The starting design was a 68-residue helical minibinder set against guanylate kinase from Bacillaceae, which it engaged through its first two helices.

Target sequence: MSGNIIILSGYSASGKNTIINAMDKKHFDLVYLPSVTTRKVRKGESQGNPYTFVTEEEFLQKVKEEEFIEYEEVHGNFYGTPKDTYRQELKAGKTIIKDIDVNGAIHFKEVFGDAVTLVFVQPSDEDALKERLLKRGDDEKDILLRLKRVEYEKSLKSQFDYVVVNDVIAEAVRDVENVVKEVKERNE

Starting design: QRREEKERIRAIQREASRGYLFLRRKGYSERALDKVFAFAIDAMMKGASFKEFKAKFKKFMKEIKKKR

Folding the sequences together gives this model.
């Protein structure tokens, strides 16, 4: 495959989606591929924007045919990442950008190999991260589980190609855009 | 020595990741997913062999699946 996949991952509260939404995808020639979902279209949405909308029957058939890199169920609706769309864009030499959790990121690397560049997004210090987690949770047991989740996510960081600090969104965006430049130049 | 420790950690991470992805596909709660992470990190810190981890993780996953 001649294209690239850049995966933004890292701690669950790291602002990955915010970075992607703020990037100048047109200037950097980045493709963001919509997920497939079974949830109903909402007012203001359309096919392909923000999702490819399908029926549950259609989704489950795609699961049976192994058309998804990954899929999940959230609140009774399925969400899936289409495998063939990614392959087509890679064959076309495109650079795809995607945000996903650390386990999904490792799975993408297993599926697409050297085409994948893994970016770990984190704050500059753990106290800021802990404060975000404490603000989200009221139950002591839930807070402790989330802290262990941070330790687990940190244990996977060594498998990532880049680390980006997101304390200031504009700086994080610039840093990810620099990663995009480096990845595209690597084949020269 | 260090190579063996890295291989142990990565094997545990890979097995835990498979369990996590399975639960996510089935719509399990964020709390259930967090328990998988806690189980894996506890095993890594205790120095569990991958063989020991795999056996205990299989039982753990069965219990998670029963409770939802």

All structures and binding outcomes here were computed, and none were measured.

Binder helix 1 ran from Gln13, hydrogen-bonded to target Ser155 and Gln159, past target Asn103, to Arg24, which formed salt bridges with target Glu70, Glu72 and Asp101. Helix 2 lay along the target helix bearing Leu145, Lys148, Arg149 and Tyr152. Each mutant was built on the working design, the best so far, and compared with it.

In the model, Ser17Asp + Arg31Glu appeared to leave the binder far worse at binding the target. No reliable pose emerged. Binder Ser17 had hydrogen-bonded to target Asn103, and binder Arg31 had paired with target Asp142. Glutamate would face a like charge there, and aspartate might bury a charge beside Asn103, but the two effects could not be separated. Neither substitution was kept.

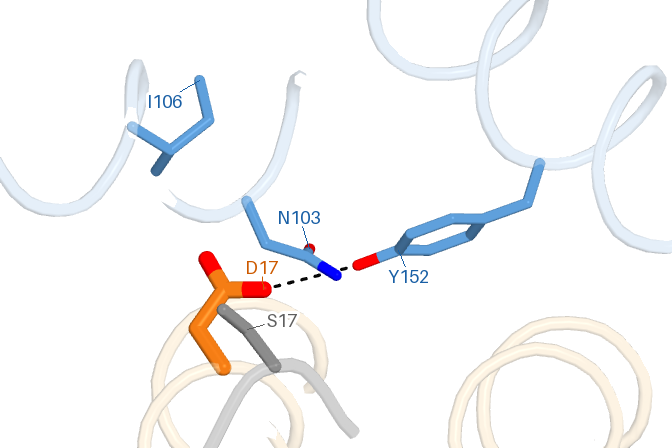
Ser17Asp near target Asn103, Ile106 and Tyr152, with the old side chain gray, the new one orange and target residues blue. Throughout, dashed lines are the polar contacts of just the one model drawn; the discussion ignores those that don't recur across predictions.

Arg25His was predicted to be worse. At the end of binder helix 1, arginine had rested against target Tyr71. Histidine held that contact and hydrogen-bonded to the backbone of Tyr71 and Glu73, while binder Arg24 lost its own backbone bond to Glu73. Giving up a long cation beside an acidic strand may have cost more than the new bonds returned. Arg25 stayed.

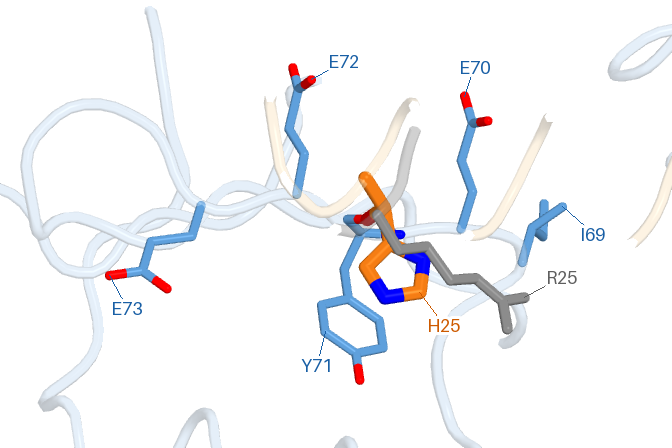
Arg25His beside target Glu70, Tyr71, Glu72 and Glu73.

Ser17His was flagged as probably neutral for predicted affinity. Like serine, histidine touched target Asn103 and hydrogen-bonded to it, which suggested that a larger side chain could fit. Binder Phe37 gained contact with Asn103, while binder Tyr20 eased away from target Asp101. The working design was unchanged.

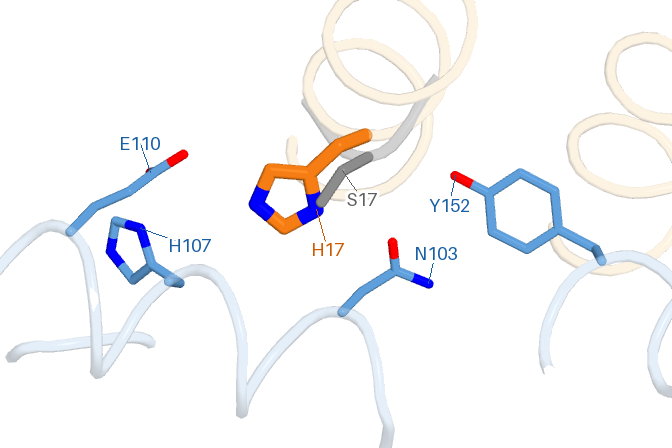
Ser17His among target Asn103, His107, Glu110 and Tyr152.

Ser17Ala + Met61Leu appeared to improve binding in the model. Alanine stayed against target Asn103 without the hydrogen bond, and position 61, in binder helix 3, made no lasting target contact with either side chain. Binder Arg14 gained a salt bridge to target Glu110, and binder Ala16 reached target Tyr152 as Gln13 lost a backbone bond to it. Alanine's helix preference or better internal packing by leucine could have been responsible. Both were carried forward.

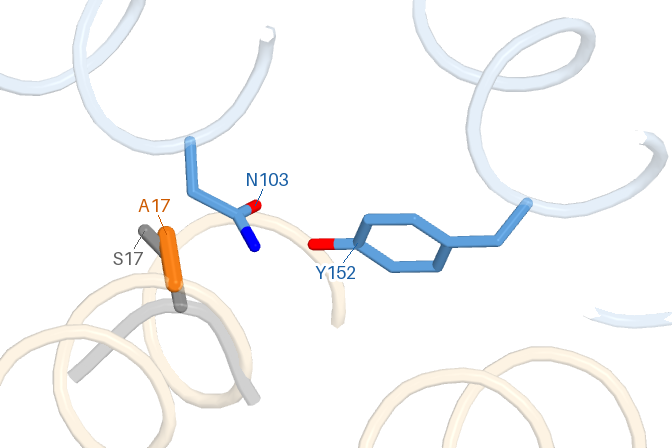
Ser17Ala next to target Asn103 and Tyr152.

For Asp34Met, the computed call was better. In binder helix 2, aspartate had touched target Leu145 and formed a salt bridge with Arg149. Methionine gave up the bridge and lay against Leu145 and Arg146. A flexible nonpolar chain probably suited the leucine and the aliphatic stem of the arginine better than a short acid did. Met34 joined the working design.

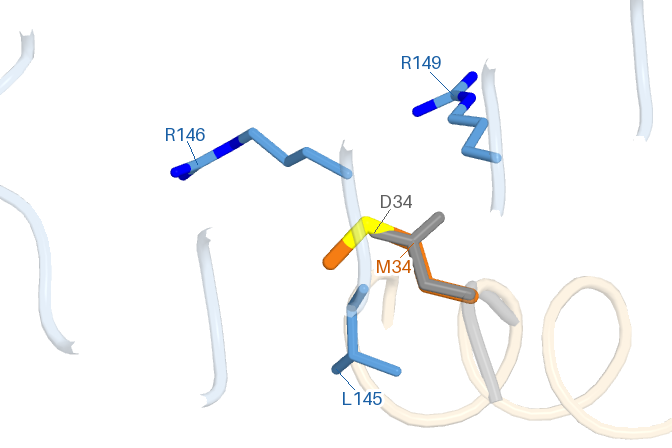
Asp34Met against target Leu145, Arg146 and Arg149.

Gln13His drew a flag of little or no change in expected affinity. Histidine preserved the binder's hydrogen bonds to target Ser155 and Gln159 and its contact with Leu156. It traded a bond to the Ser155 backbone for contact with Tyr152 and Ser155, apparently an even exchange. Gln13 was retained.

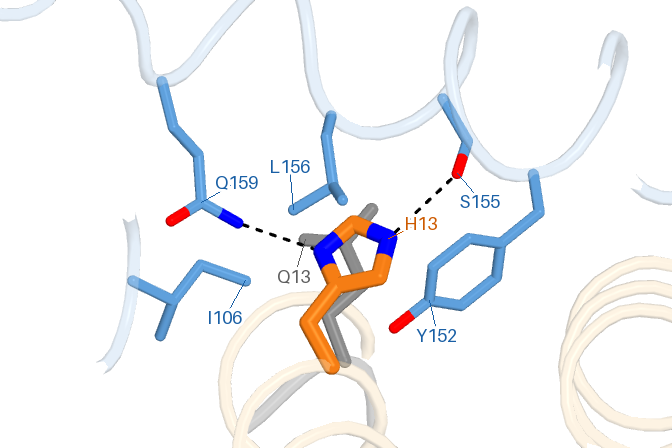
Gln13His near target Tyr152, Ser155, Leu156 and Gln159.

Ala17Val left the modelled binder much worse at binding the target. Valine added target Ile106 to the existing Asn103 contact, and binder Tyr20 formed a hydrogen bond to target Asp101, so the contacts did not explain the loss. Because histidine had been tolerated here, size alone was an unlikely cause. Valine's branching close to the backbone may have strained the helix or its fit. Ala17 stayed.

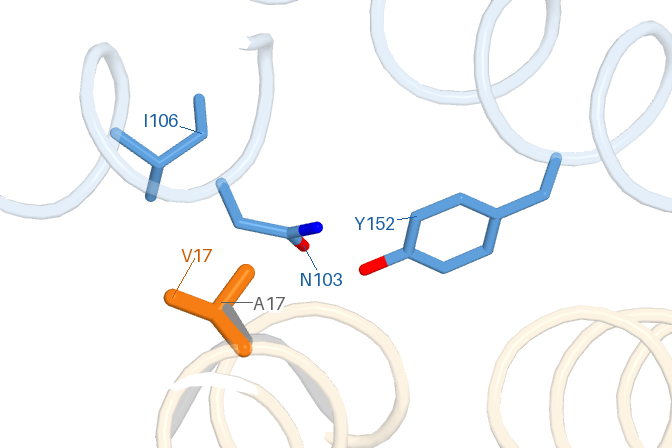
Ala17Val beside target Asn103, Ile106 and Tyr152.

Tyr20Phe + Arg31Glu was called far worse in the prediction. The binder could not be placed with confidence. Its Tyr20 had leaned on target Asn103, and phenylalanine removed only the hydroxyl, whereas Arg31Glu turned a salt bridge with target Asp142 into a likely repulsion. Both mutants containing Glu31 had lost their pose, making it the main suspect, though it was never tested alone. The pair was dropped.

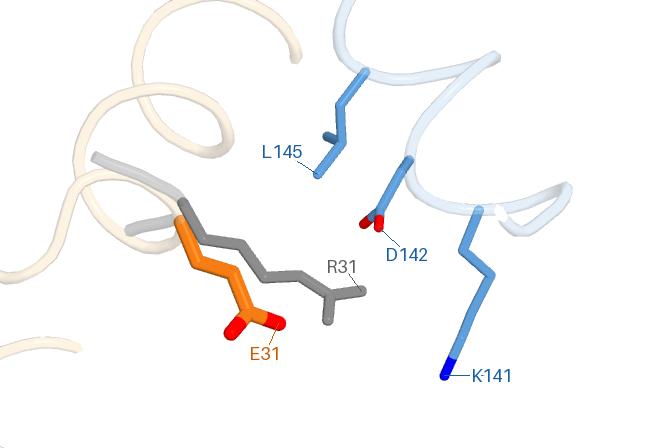
Arg31Glu laid onto the earlier design's pose, near target Lys141, Asp142 and Leu145.

Phe37Glu was flagged for a predicted gain in affinity. The phenylalanine in binder helix 2 had sat against target Arg149 and Tyr152. Glutamate kept both contacts and added a salt bridge to Arg149 and a hydrogen bond to target Asn103. Binder Ala17 also reached target Ile106, while Ala16 left Tyr152. A flexible chain seemed to suit this partly polar site better than a rigid ring. Glu37 was carried forward.

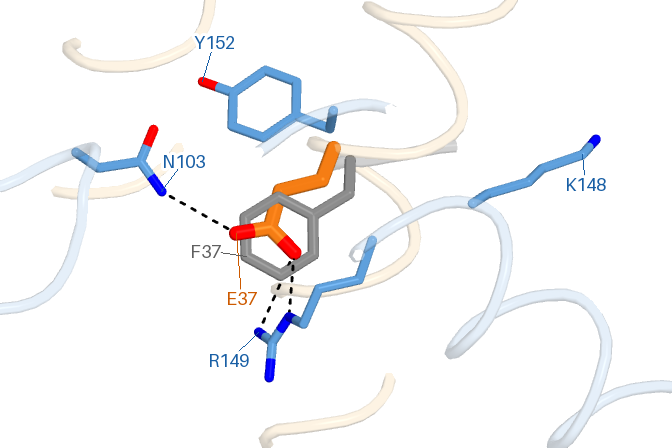
Phe37Glu among target Asn103, Lys148, Arg149 and Tyr152.

In the model, Glu37Met left the binder no better or worse at binding. Methionine remained against target Arg149 and Tyr152 but lost the salt bridge and the bond to Asn103. Those polar interactions were apparently replaceable, and the earlier gain may have owed more to shape and flexibility than to charge. Glu37 remained.

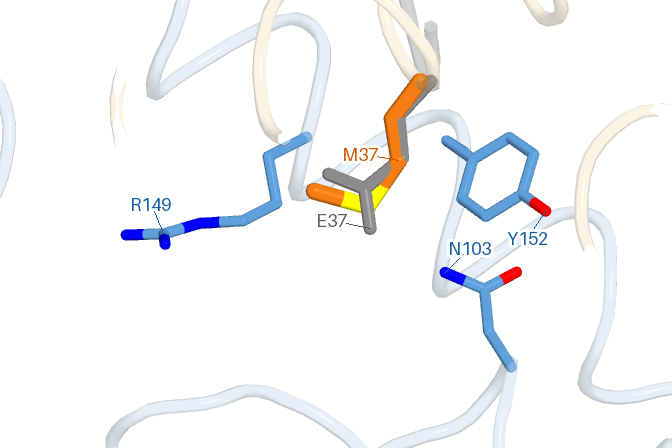
Glu37Met near target Asn103, Arg149 and Tyr152.

The predicted call on Leu21Gln was much worse. The leucine in binder helix 1 had nestled among target Glu70, Asn103, Gly104 and His107. Glutamine only grazed this patch, and binder Ala17 lost target Ile106. Despite its polar rim, the site seemed to need a nonpolar side chain to fill it. Leu21 stayed.

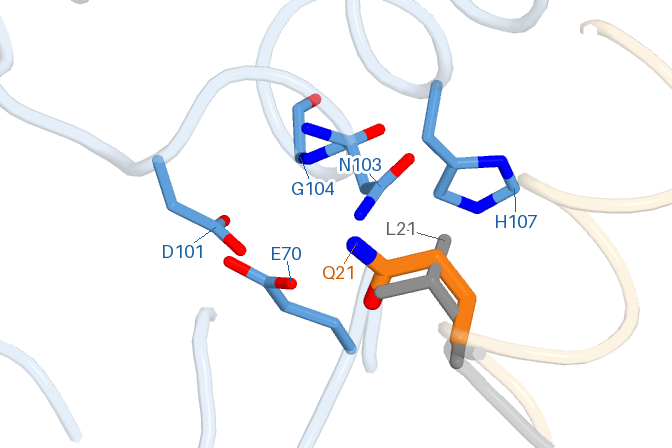
Leu21Gln by target Glu70, Asp101, Asn103, Gly104 and His107.

Leu21Asn + Arg25Val was flagged for a predicted loss of affinity. Asparagine reached only target Asn103, hydrogen-bonding to its backbone. Valine still touched target Tyr71 but lacked the salt bridge that binder Arg25 had by then formed with target Glu70. Binder Arg24 took up Glu70, and binder Tyr20 bonded to target Arg149, perhaps explaining why the loss was milder than with Leu21Gln. Either substitution could have contributed, and neither was kept.

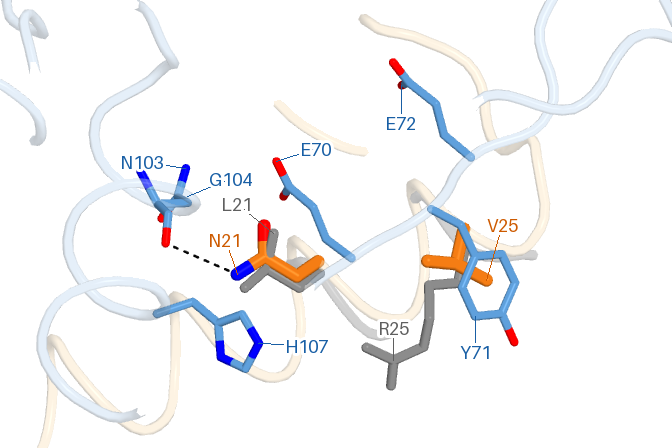
Leu21Asn + Arg25Val beside target Glu70, Tyr71, Glu72, Asn103, Gly104 and His107.

Asp42Met appeared to make no difference to modelled binding. In binder helix 2, a salt bridge to target Lys148 gave way to nonpolar contact with the same residue. Lysine offers both a charged tip and an aliphatic stem, and either seemed to serve. Asp42 was retained.

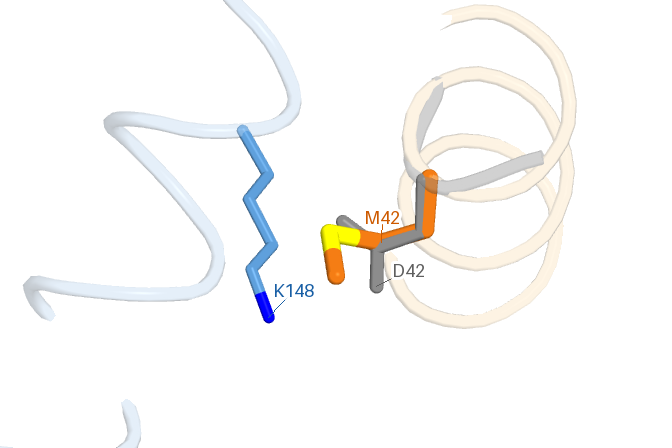
Asp42Met next to target Lys148.

For Arg18Met, the computed call was no difference. The arginine in binder helix 1 had paired with target Glu110, while methionine found no consistent partner. The bridge may have been dispensable because binder Arg14 engaged the same glutamate. The working design kept Arg18.

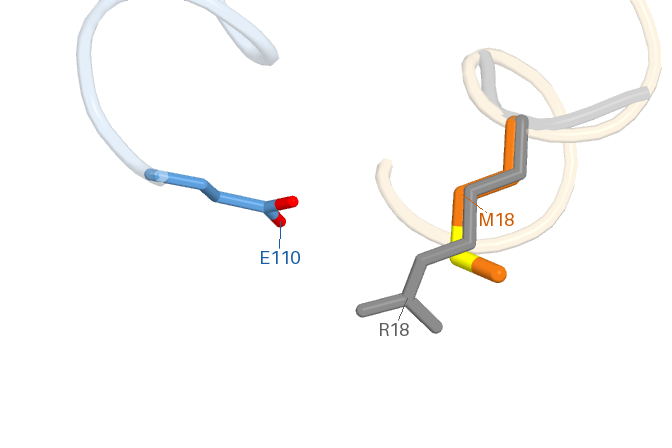
Arg18Met near target Glu110.

Leu33Lys + Ile41Leu was flagged for a large loss of predicted affinity. The model found no dependable pose. In binder helix 2, Leu33 had only brushed target Arg149, whereas Ile41 had rested on target Glu151 and Tyr152. Lysine might have been repelled by Arg149 or disturbed the binder's own packing, and leucine might have fitted Tyr152 less well. The cause remained unresolved, and both were discarded.

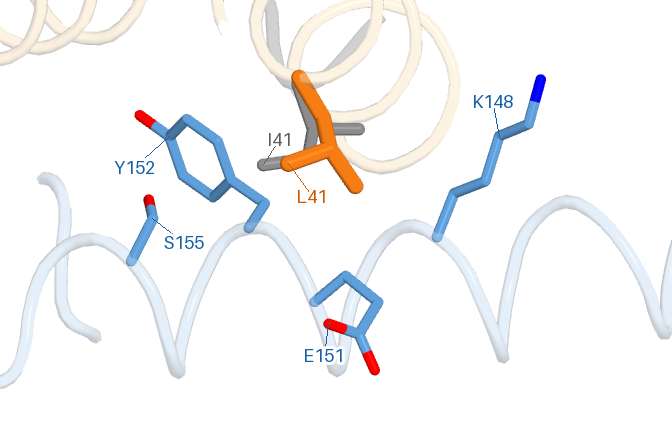
Ile41Leu laid onto the earlier design's pose, near target Lys148, Glu151, Tyr152 and Ser155.

In the model, Lys35Val left binding about where it had been. Both side chains on binder helix 2 touched target Leu145, suggesting that this contact did not need the charge. Elsewhere, binder Arg14 lost its bridge to target Glu110 and binder Ala17 lost target Ile106, at no evident net cost. Lys35 stayed.

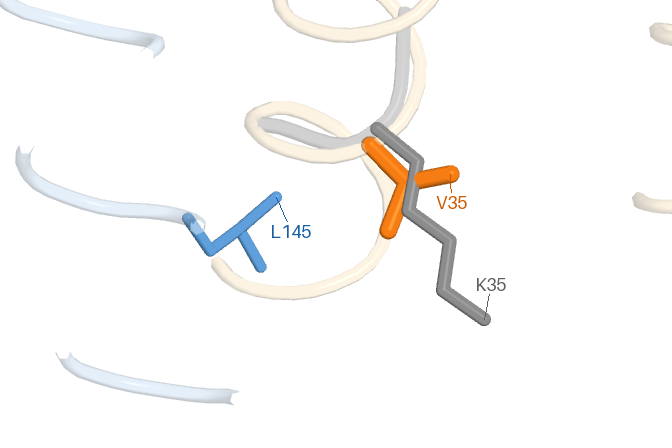
Lys35Val against target Leu145.

The best design overall carried Ser17Ala + Asp34Met + Phe37Glu + Met61Leu. It was predicted to bind far better than the start, with a confidently modelled interface.

Final design: QRREEKERIRAIQREAARGYLFLRRKGYSERALMKVEAFAIDAMMKGASFKEFKAKFKKFLKEIKKKR

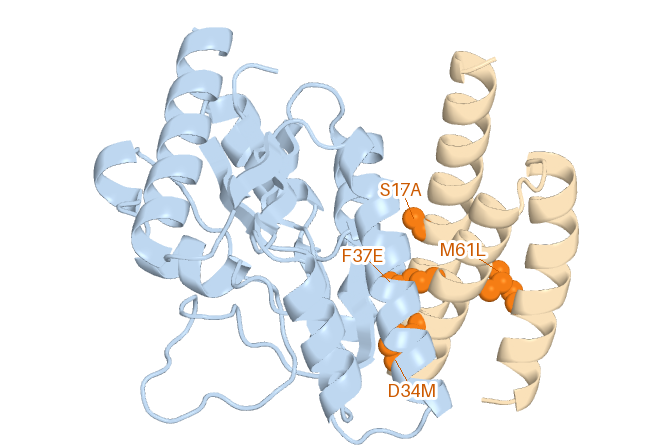
The final complex, with the target pale blue, the binder pale orange and side chains that differ from the start as orange spheres.

Against this target, the predictions favored nonpolar contact supported by complementary charges. On binder helix 1, they favored leucine at 21 over target Asn103, Gly104 and His107, alanine at 17, and glutamine or histidine at 13 for target Ser155 and Gln159. Binder Arg24, never varied, and Arg25 met the acidic target strand around Glu70 and Glu72.

On binder helix 2, they favored methionine at 34 against target Leu145 and Arg146, and flexible glutamate or methionine at 37 against target Arg149 and Tyr152. Binder Arg31, opposite target Asp142, and Ile41, on target Tyr152, looked worth preserving, although each was changed only alongside another substitution. Binder positions 18, 35 and 42 tolerated the nonpolar replacements tried.

The predictions argued against valine at binder position 17, a polar amide at 21, histidine at 25 and, less certainly, an acid at 31. Added contacts alone were a poor guide, since some mutants gained hydrogen bonds and were still predicted to bind worse.